# Designing a minibinder against a methyltransferase

The target is a methyltransferase from Fluviispira sanaruensis, possibly a single domain of it.

Target sequence: MFHVFEHLKNPIEILASIYEKLKINSYLIIEVPHARDALISWFDIDEFKKFSFWSEHLILHTRESLRIIVESIGLNVISIEGIQRYPLSNHLYWLTNKKPGGHLLWNQFSSKTLNSEYENILSKLDITDSLILVAKKI

Starting binder sequence: MAPYAARAAYLGDNLPRILKGLSDPQLEAFQRFREKYDDPYFYPDDDDDSDESADLSYADDDDLIFIRIR

Predicted structure:
């Protein structure tokens, strides 16, 4: 059963509440936007930064900041991995047109292998659009 | 075109590898959760333009909680 709280005021307070609900030896999986996103850190696209600020992403995370927060509430961090939610076609559209939607408009410029290799490269560089943290309550 | 379906199509091997330990009901529930809640990077104002949010959700089992923080 999934509970949805669309309006969370304080992520740390919510994580602390989750910690209390989580049974010993069970897992928490956290997905967050990545502060080192390639569109920010490497391509430095002002229109994307404004687009992200418009969406009210006020706090972005690095591997280090996310680990610190999760460990501070008492969880044991198992892994932190980058994942890419948006494909190369989306990034190409941002670079050329300074707009979102390239993954839809240029969906023919896509394949499982292309998207996987793009994610692999961005992960090695630590510039994926998202981070997944897996934590355990001991 | 549903934006959450397009996002699912763009995942490489990293997310499936992370998820391989989930039970079938947990995986199905997680995938529905992902499909229901869009990344604000793509659609900040389509349906929820006035709201700041971090999604909280968990699987129906006592072994796993999944959340997404915005």
């Amino acid at each position: 059963m999934f509970h949805v709280f669309e309006h969370l005021k304080n992520p740390i307070e919510i994580l602390a509440s989750i910690y209390e609900k989580l049974k010993i030896n069970s897992y928490l999986i956290i997905e967050v936007p990545h502060a080192r996103d390639a569109l920010i850190s490497w391509f430095d696209i002002d229109e994307f930064k404004k687009f992200s600020f418009w969406s009210e992403h006020l706090i972005l995370h690095t591997r280090e900041s996310l680990r610190i927060i999760v460990e501070s509430i008492g969880l044991n961090v198992i892994s932190i991995e980058g994942i890419q939610r948006y494909p190369l076609s989306n990034h190409l559209y941002w670079l050329t047109n300074k707009k979102p939607g390239g993954h839809l408009l240029w969906n023919q410029f896509s394949s499982k292998t292309l998207n996987s290799e793009y994610e692999n490269i961005l992960s090695k560089l630590d510039i994926t659009d998202s981070l997944i943290l897996v934590a355990k309550k001991i | 075109m549903a934006p959450y379906a397009a996002r699912a199509a763009y995942l490489g091997d990293n997310l499936p590898r992370i998820l391989k330990g989930l039970s079938d009901p947990q995986l199905e529930a997680f995938q529905r959760f992902r499909e229901k809640y869009d990344d604000p990077y793509f659609y900040p104002d389509d349906d929820d333009d006035s709201d700041e949010s971090a999604d909280l959700s968990y699987a129906d089992d006592d072994d796993l909680i999944f959340i997404r923080i915005r």

Every structure and outcome here is a computed prediction, not a laboratory measurement.

## 1. R7F, E52K, A54Y, L56N

Relative to the reference (the best design so far, initially the starting binder), this candidate reduces predicted binding. Two loop charges change, while the first strand gains an aromatic ring and loses a leucine. Neither design docks reliably, so contacts cannot explain the loss.

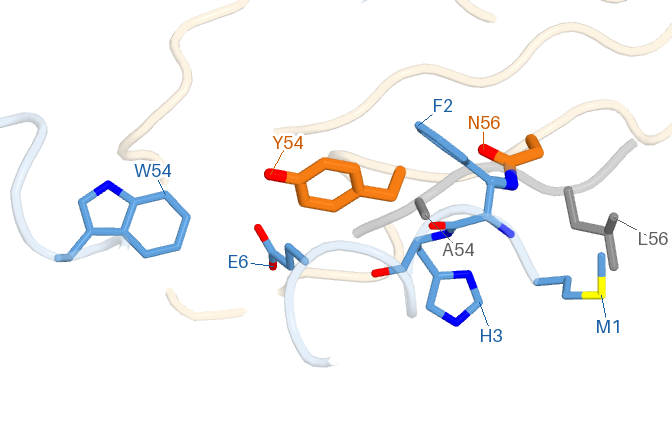
A54Y and L56N (old side chains gray, new orange) near target Met1, Phe2 and Trp54 (blue), with the old binder overlaid on the new pose. Dashes in these pictures mark polar contacts in a single prediction; a bond that most other predictions lack is treated as absent in the text.

## 2. D39R, A54M

Taken together, these mutations appear binding-neutral in the prediction. Reversing a loop charge and lengthening a first-strand side chain leaves the binder's placement uncertain, and the reference stays.

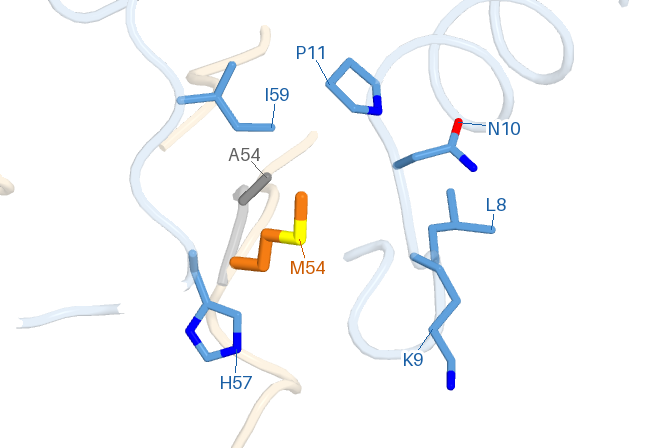
A54M near target Leu8, Pro11 and Ile59.

## 3. L11I, F33H

Introduced into the reference, this pair produces no net change in predicted binding. Binder loop residue Ile11 forms a backbone hydrogen bond with target Gln84 and rests against Tyr86, Pro87, Asn115 and Glu119. His33, in the binder's second helix, finds no lasting partner. Plausible contacts alone do not guarantee improvement, and neither mutation is kept.

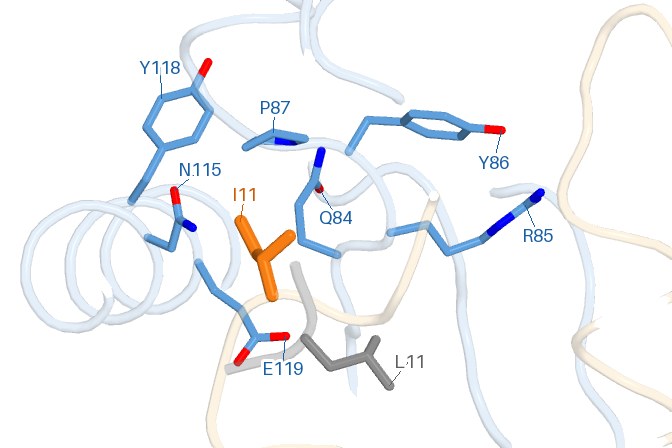
L11I near target Gln84, Tyr86 and Pro87.

## 4. D51P, A59E, I67E, I69N

Think of this set as a downgrade to predicted binding. Besides two loop changes, it makes two second-strand isoleucines polar. Isoleucine favors strands and buries well, so its removal may matter, though no dependable pose supports that inference.

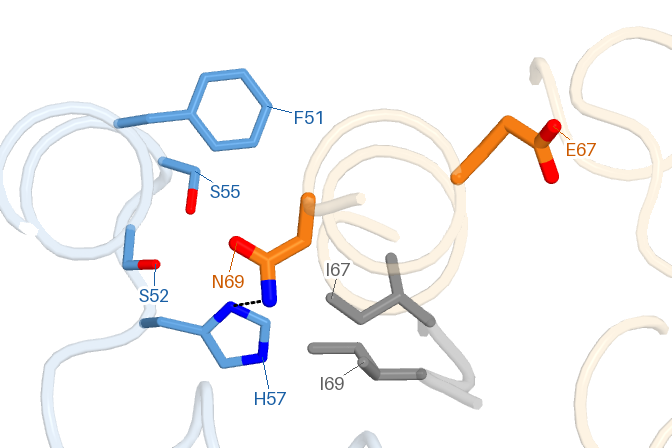
I69N and I67E near target Phe51 and His57, with the old binder overlaid on the new pose.

## 5. D13Y, F30H, R34M, D38E

These mutations destabilize the modelled complex. The binder's helices lose two charges and a phenylalanine, and an acidic loop side chain lengthens. With the docking unresolved, the cause is unclear.

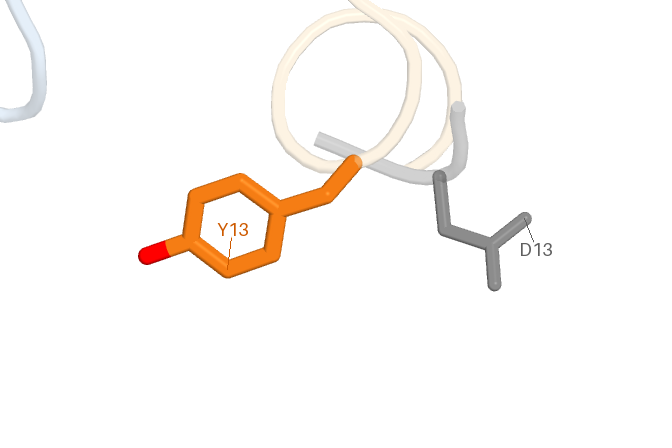
D13Y, with the old binder overlaid on the new pose and no target residue close enough to draw.

## 6. Y41H, E52K

What this candidate does to predicted binding is essentially nothing. The binder's loops receive a smaller ring and a reversed charge without settling its placement, and both mutations are dropped.

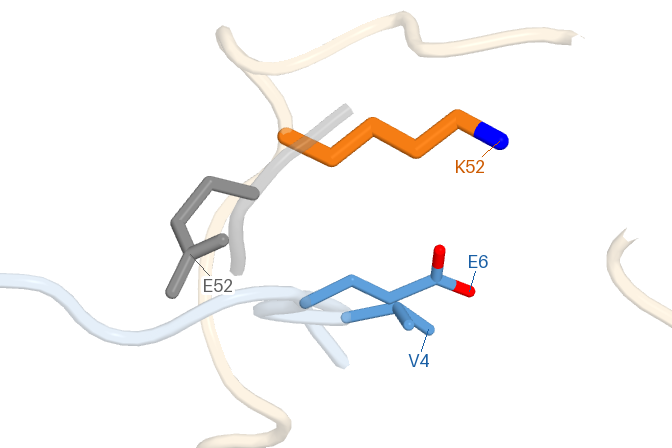
E52K near target Val4 and Glu6, with the old binder overlaid on the new pose.

## 7. D51Q, E52K, D55P, S57Q

As a group, these mutations appear neutral for predicted binding. Three acidic groups disappear in and near the first strand. Proline usually disrupts strands, but there may be little organized interface to disrupt. The reference stands.

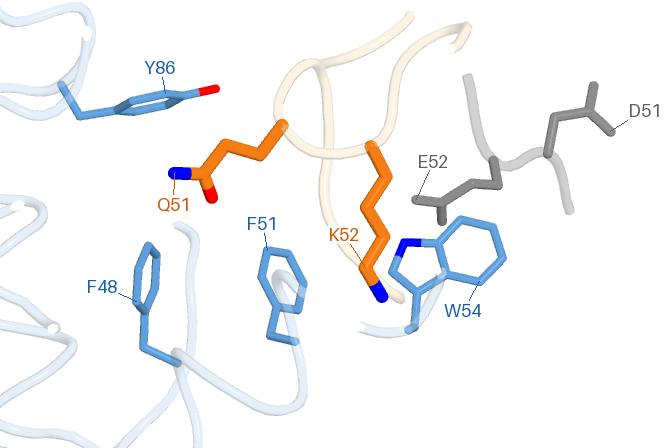
E52K and D51Q near target Phe48, Phe51 and Trp54, with the old binder overlaid on the new pose.

## 8. D51K, S53Q, D60F, I65V

Placed in the reference, these mutations produce no net change in computed binding. Binder Val65, in the second strand, hydrogen-bonds backbone to backbone with target Tyr27 and Ile29, as in a shared sheet, and nestles against Ile18, Leu22 and Leu28. Binder Phe60 leans on target Lys21, while binder Lys51 and Gln53 only graze the surface. The contacts do not explain why nothing is gained, and the set is discarded.

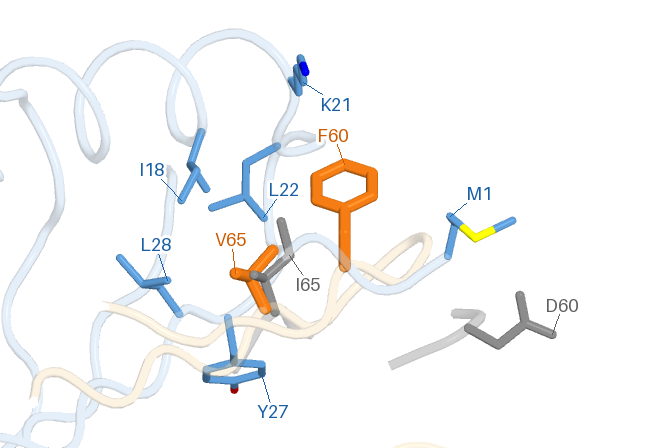
I65V and D60F near target Ile18, Lys21, Leu22 and Leu28.

## 9. Y10W, N14T, A59F, R68Y

This combination is a downgrade to predicted binding. The binder gains bulk at two loop positions, a branched side chain in the first helix and a ring in place of a second-strand charge. No trustworthy pose shows which matters.

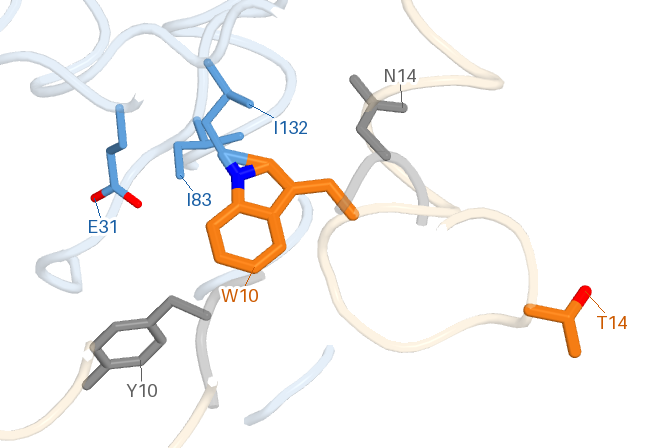
N14T and Y10W near target Glu31, Ile83 and Ile132, with the old binder overlaid on the new pose.

## 10. G12D, L15F, R34P, P44G

The predicted outcome is a less stable complex. Proline may break the second helix, the first helix gains bulk, and the loop mutations alter backbone flexibility. Without reliable contacts, damage to the fold is only a guess.

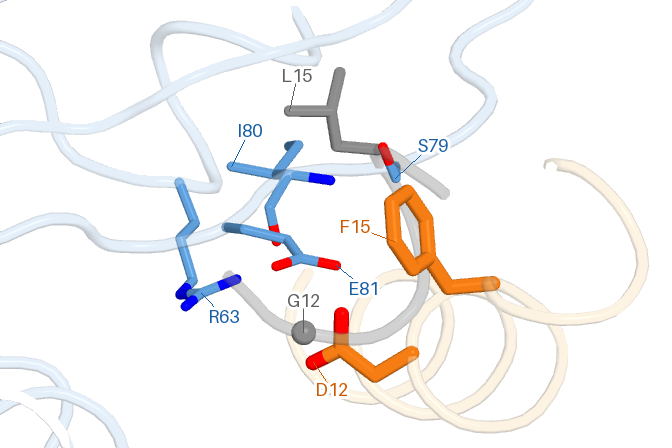
L15F and G12D near target Arg63, Ile80 and Glu81, with the old binder overlaid on the new pose.

## 11. Y41D, A54I

Relative to the reference, this candidate leaves predicted binding about the same. An acid replaces a loop aromatic and the first strand becomes more hydrophobic, but docking remains uncertain and neither mutation is retained.

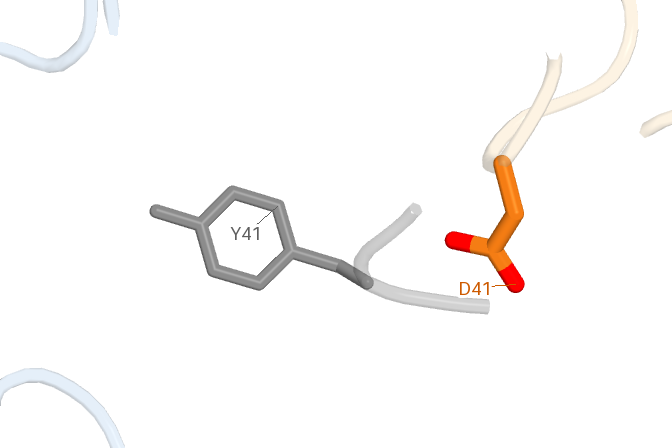
Y41D, with the old binder overlaid on the new pose and no target residue close enough to draw.

## 12. R17F, R68K

Together, these mutations appear to disfavor binding in the model. The first helix loses a charge, while the second strand keeps one with fewer hydrogen-bond donors. No firm pose explains the loss, and the starting binder remains the reference.

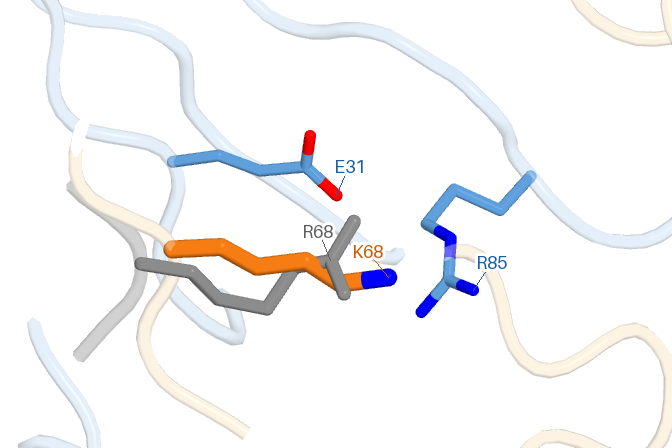
R68K near target Glu31 and Arg85.

## 13. D63S, I65V

Introduced into the reference, this pair produces a large gain in predicted binding. The previously unsettled binder now has a defined position. Its loop residue Ser63 pairs with the backbone of target Tyr27, and its Val65 pairs with target Tyr27 and Ile29 while fitting against Leu22 and Leu28.

Valine suits a strand lying beside this hydrophobic patch, and serine may be easier than a charged aspartate to accommodate there. However, I65V brings no gain with different partners in candidate 8, and neither mutation is tested alone. Both enter the new reference.

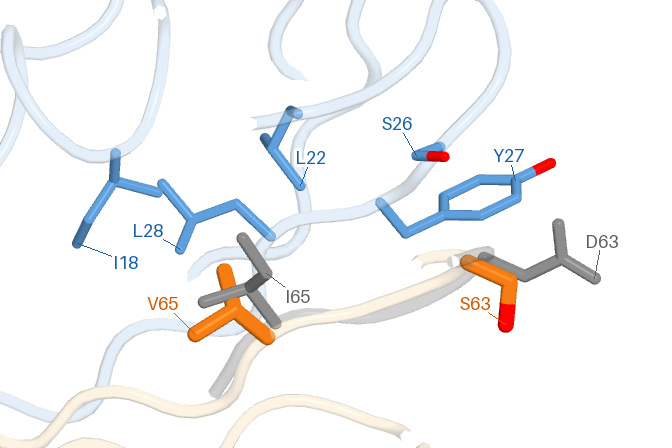
I65V and D63S near target Leu22, Tyr27 and Leu28.

## 14. A54I, D55Q, D62G, F66Y

Think of this set as a large upgrade to predicted binding. Binder Tyr66 keeps the phenylalanine's contact with target Ile29 and adds packing and a hydrogen bond to Glu31, so its hydroxyl-bearing ring plausibly suits this boundary between nonpolar and charged surface. Binder Ile54 meets target Ile14, as alanine does, and position 55 still has no steady partner. Binder Gly62 only brushes target Lys23 and Ser26, giving up the aspartate's packing and backbone hydrogen bond.

The pose also shifts. Binder Leu15 reaches target Ile83, Val65 reaches target Ile18, and Arg68 forms a salt bridge with target Glu31. Binder Tyr37, Ile67 and Ile69 lose their packing against target Arg85, Leu28 and Ile30, respectively. No single mutation can take the credit, and all four are carried forward.

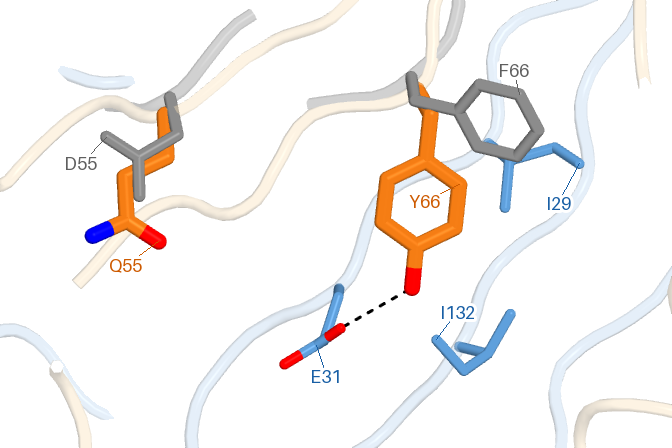
F66Y and D55Q, with target Ile29, Glu31 and Ile132.

## 15. A8L, D45E

This pair strongly destabilizes the modelled complex. In the reference, binder loop residue Ala8 sits against target Tyr86 and His103, with its backbone hydrogen-bonded to Arg85 and Tyr86, while binder Asp45 has no lasting contact. The candidate no longer docks reliably. Leucine may be too large for the alanine's niche, though its effect is not isolated.

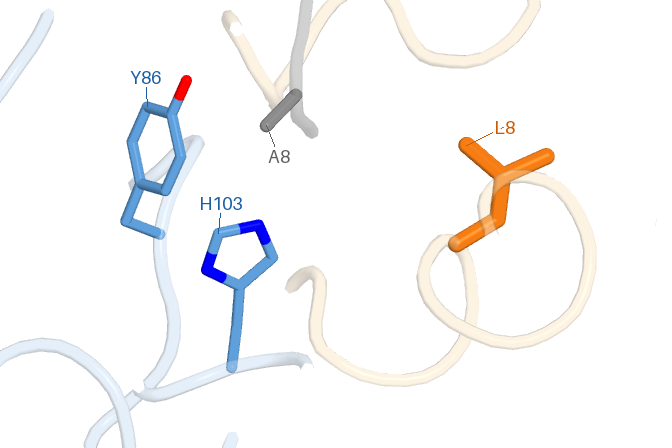
A8L near target Tyr86 and His103, with the variant overlaid on the earlier pose.

## 16. M1D, D13Y, D51I, R68Q

Relative to the reference, this candidate greatly reduces predicted binding. Before mutation, binder Met1 lies against target Phe51, Asp13 forms a salt bridge with target Lys112 and a hydrogen bond with Ser116, and binder Arg68 pairs with target Glu31. Binder Asp51 only skims target Lys9. Afterward no dependable pose remains, plausibly because two salt bridges and a hydrophobic contact go at once.

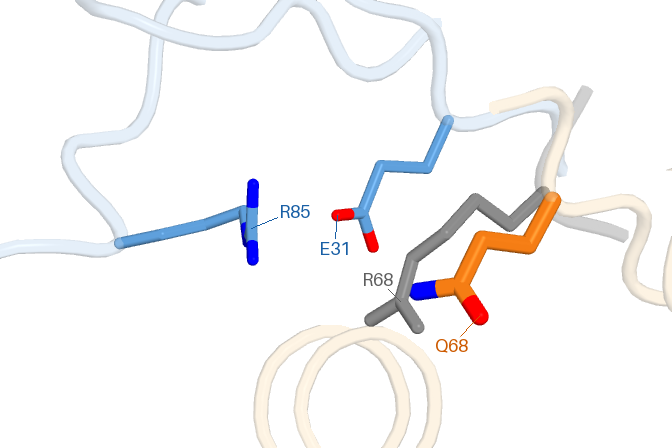
R68Q near target Glu31 and Arg85.

## 17. Y10R, N14R

Taken together, these mutations appear to disfavor predicted binding strongly. In the reference, binder Tyr10 pairs with the backbone of target Arg85 and rests on Pro87 and Asn115, while binder Asn14 hydrogen-bonds with target Gly82, Glu119 and Ser123. The arginines instead form salt bridges with target Glu119 and Glu81, respectively.

As the binder shifts, its Ile69 gains contact with target Val32, but its Ala5 and Ala8 lose interactions with target Tyr86, and its Asp13 loses the hydrogen bond to target Ser116. New charge pairs apparently cannot replace the original fit.

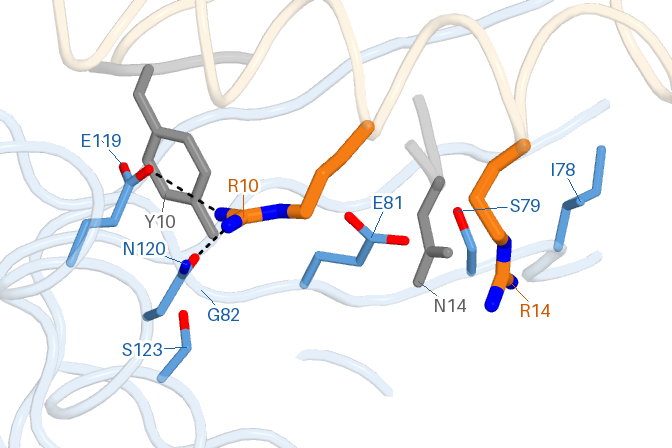
Y10R and N14R near target Glu81, Glu119 and Ser123, with the old binder overlaid on the new pose.

## 18. D13P, S50P

Introduced into the reference, these prolines produce a large loss in predicted binding. Binder Pro13 still touches target Ser116 but lacks the aspartate's salt bridge to Lys112 and hydrogen bonds to Ser116 and Glu119. In the shifted pose, binder Tyr10 hydrogen-bonds to target Glu31 and Ile67 meets target Leu28, while Ala5 loses its bond to target Tyr86.

Losing the aspartate is a likely cause, consistent with candidates 5 and 16. Binder position 50 has no steady contact either way, though proline could reshape its loop.

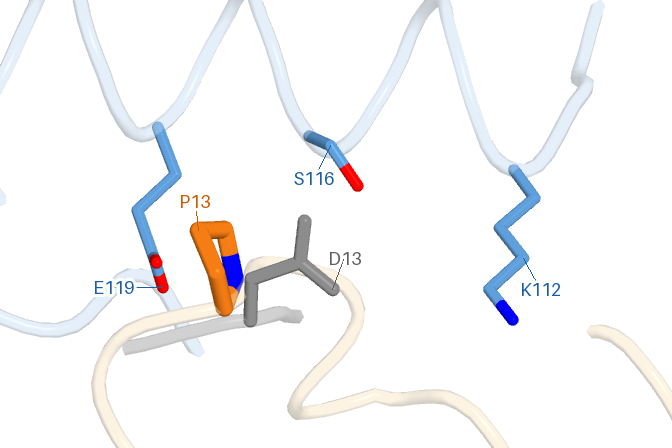
D13P near target Lys112, Ser116 and Glu119.

## What the target wants from a binder

The best design is candidate 14, predicted to bind far better than the start. It carries A54I, D55Q, D62G, D63S, I65V and F66Y.

Final binder sequence: MAPYAARAAYLGDNLPRILKGLSDPQLEAFQRFREKYDDPYFYPDDDDDSDESIQLSYADDGSLVYIRIR

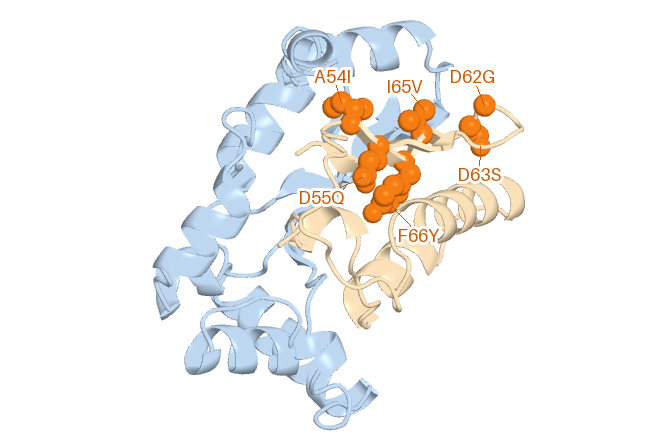
The final complex, with the target pale blue, the binder pale orange and side chains that differ from the start as orange spheres.

The predictions favor a binder that extends the target's sheet, pairing its backbone at positions 63, 65, 67 and 69 with target Tyr27, Ile29 and Glu31. The favored design leads into this strand with small, uncharged residues at 62 and 63. Branched hydrophobic side chains at 54, 65, 67 and 69 cover target Ile14, Leu15, Ile18, Leu22, Leu28 and Ile30, while tyrosine at 66 and arginine at 68 engage target Glu31.

Near the binder's N-terminus, the predictions favor keeping a hydrophobic Met1, a small Ala8 against target Tyr86, an aromatic Tyr10 against target Pro87, an acidic Asp13 facing target Lys112, and a compact, hydrogen-bonding Asn14. Binder Leu15 and Ile18 cover target Ile132, and binder Arg17 and Asp38 complement target Glu81 and Arg85.

Because every candidate combines mutations, these preferences remain inferences. The predictions argue against bulk at binder position 8, arginines at 10 and 14, removing the charges at 13 and 68, and polar replacements at 67 and 69.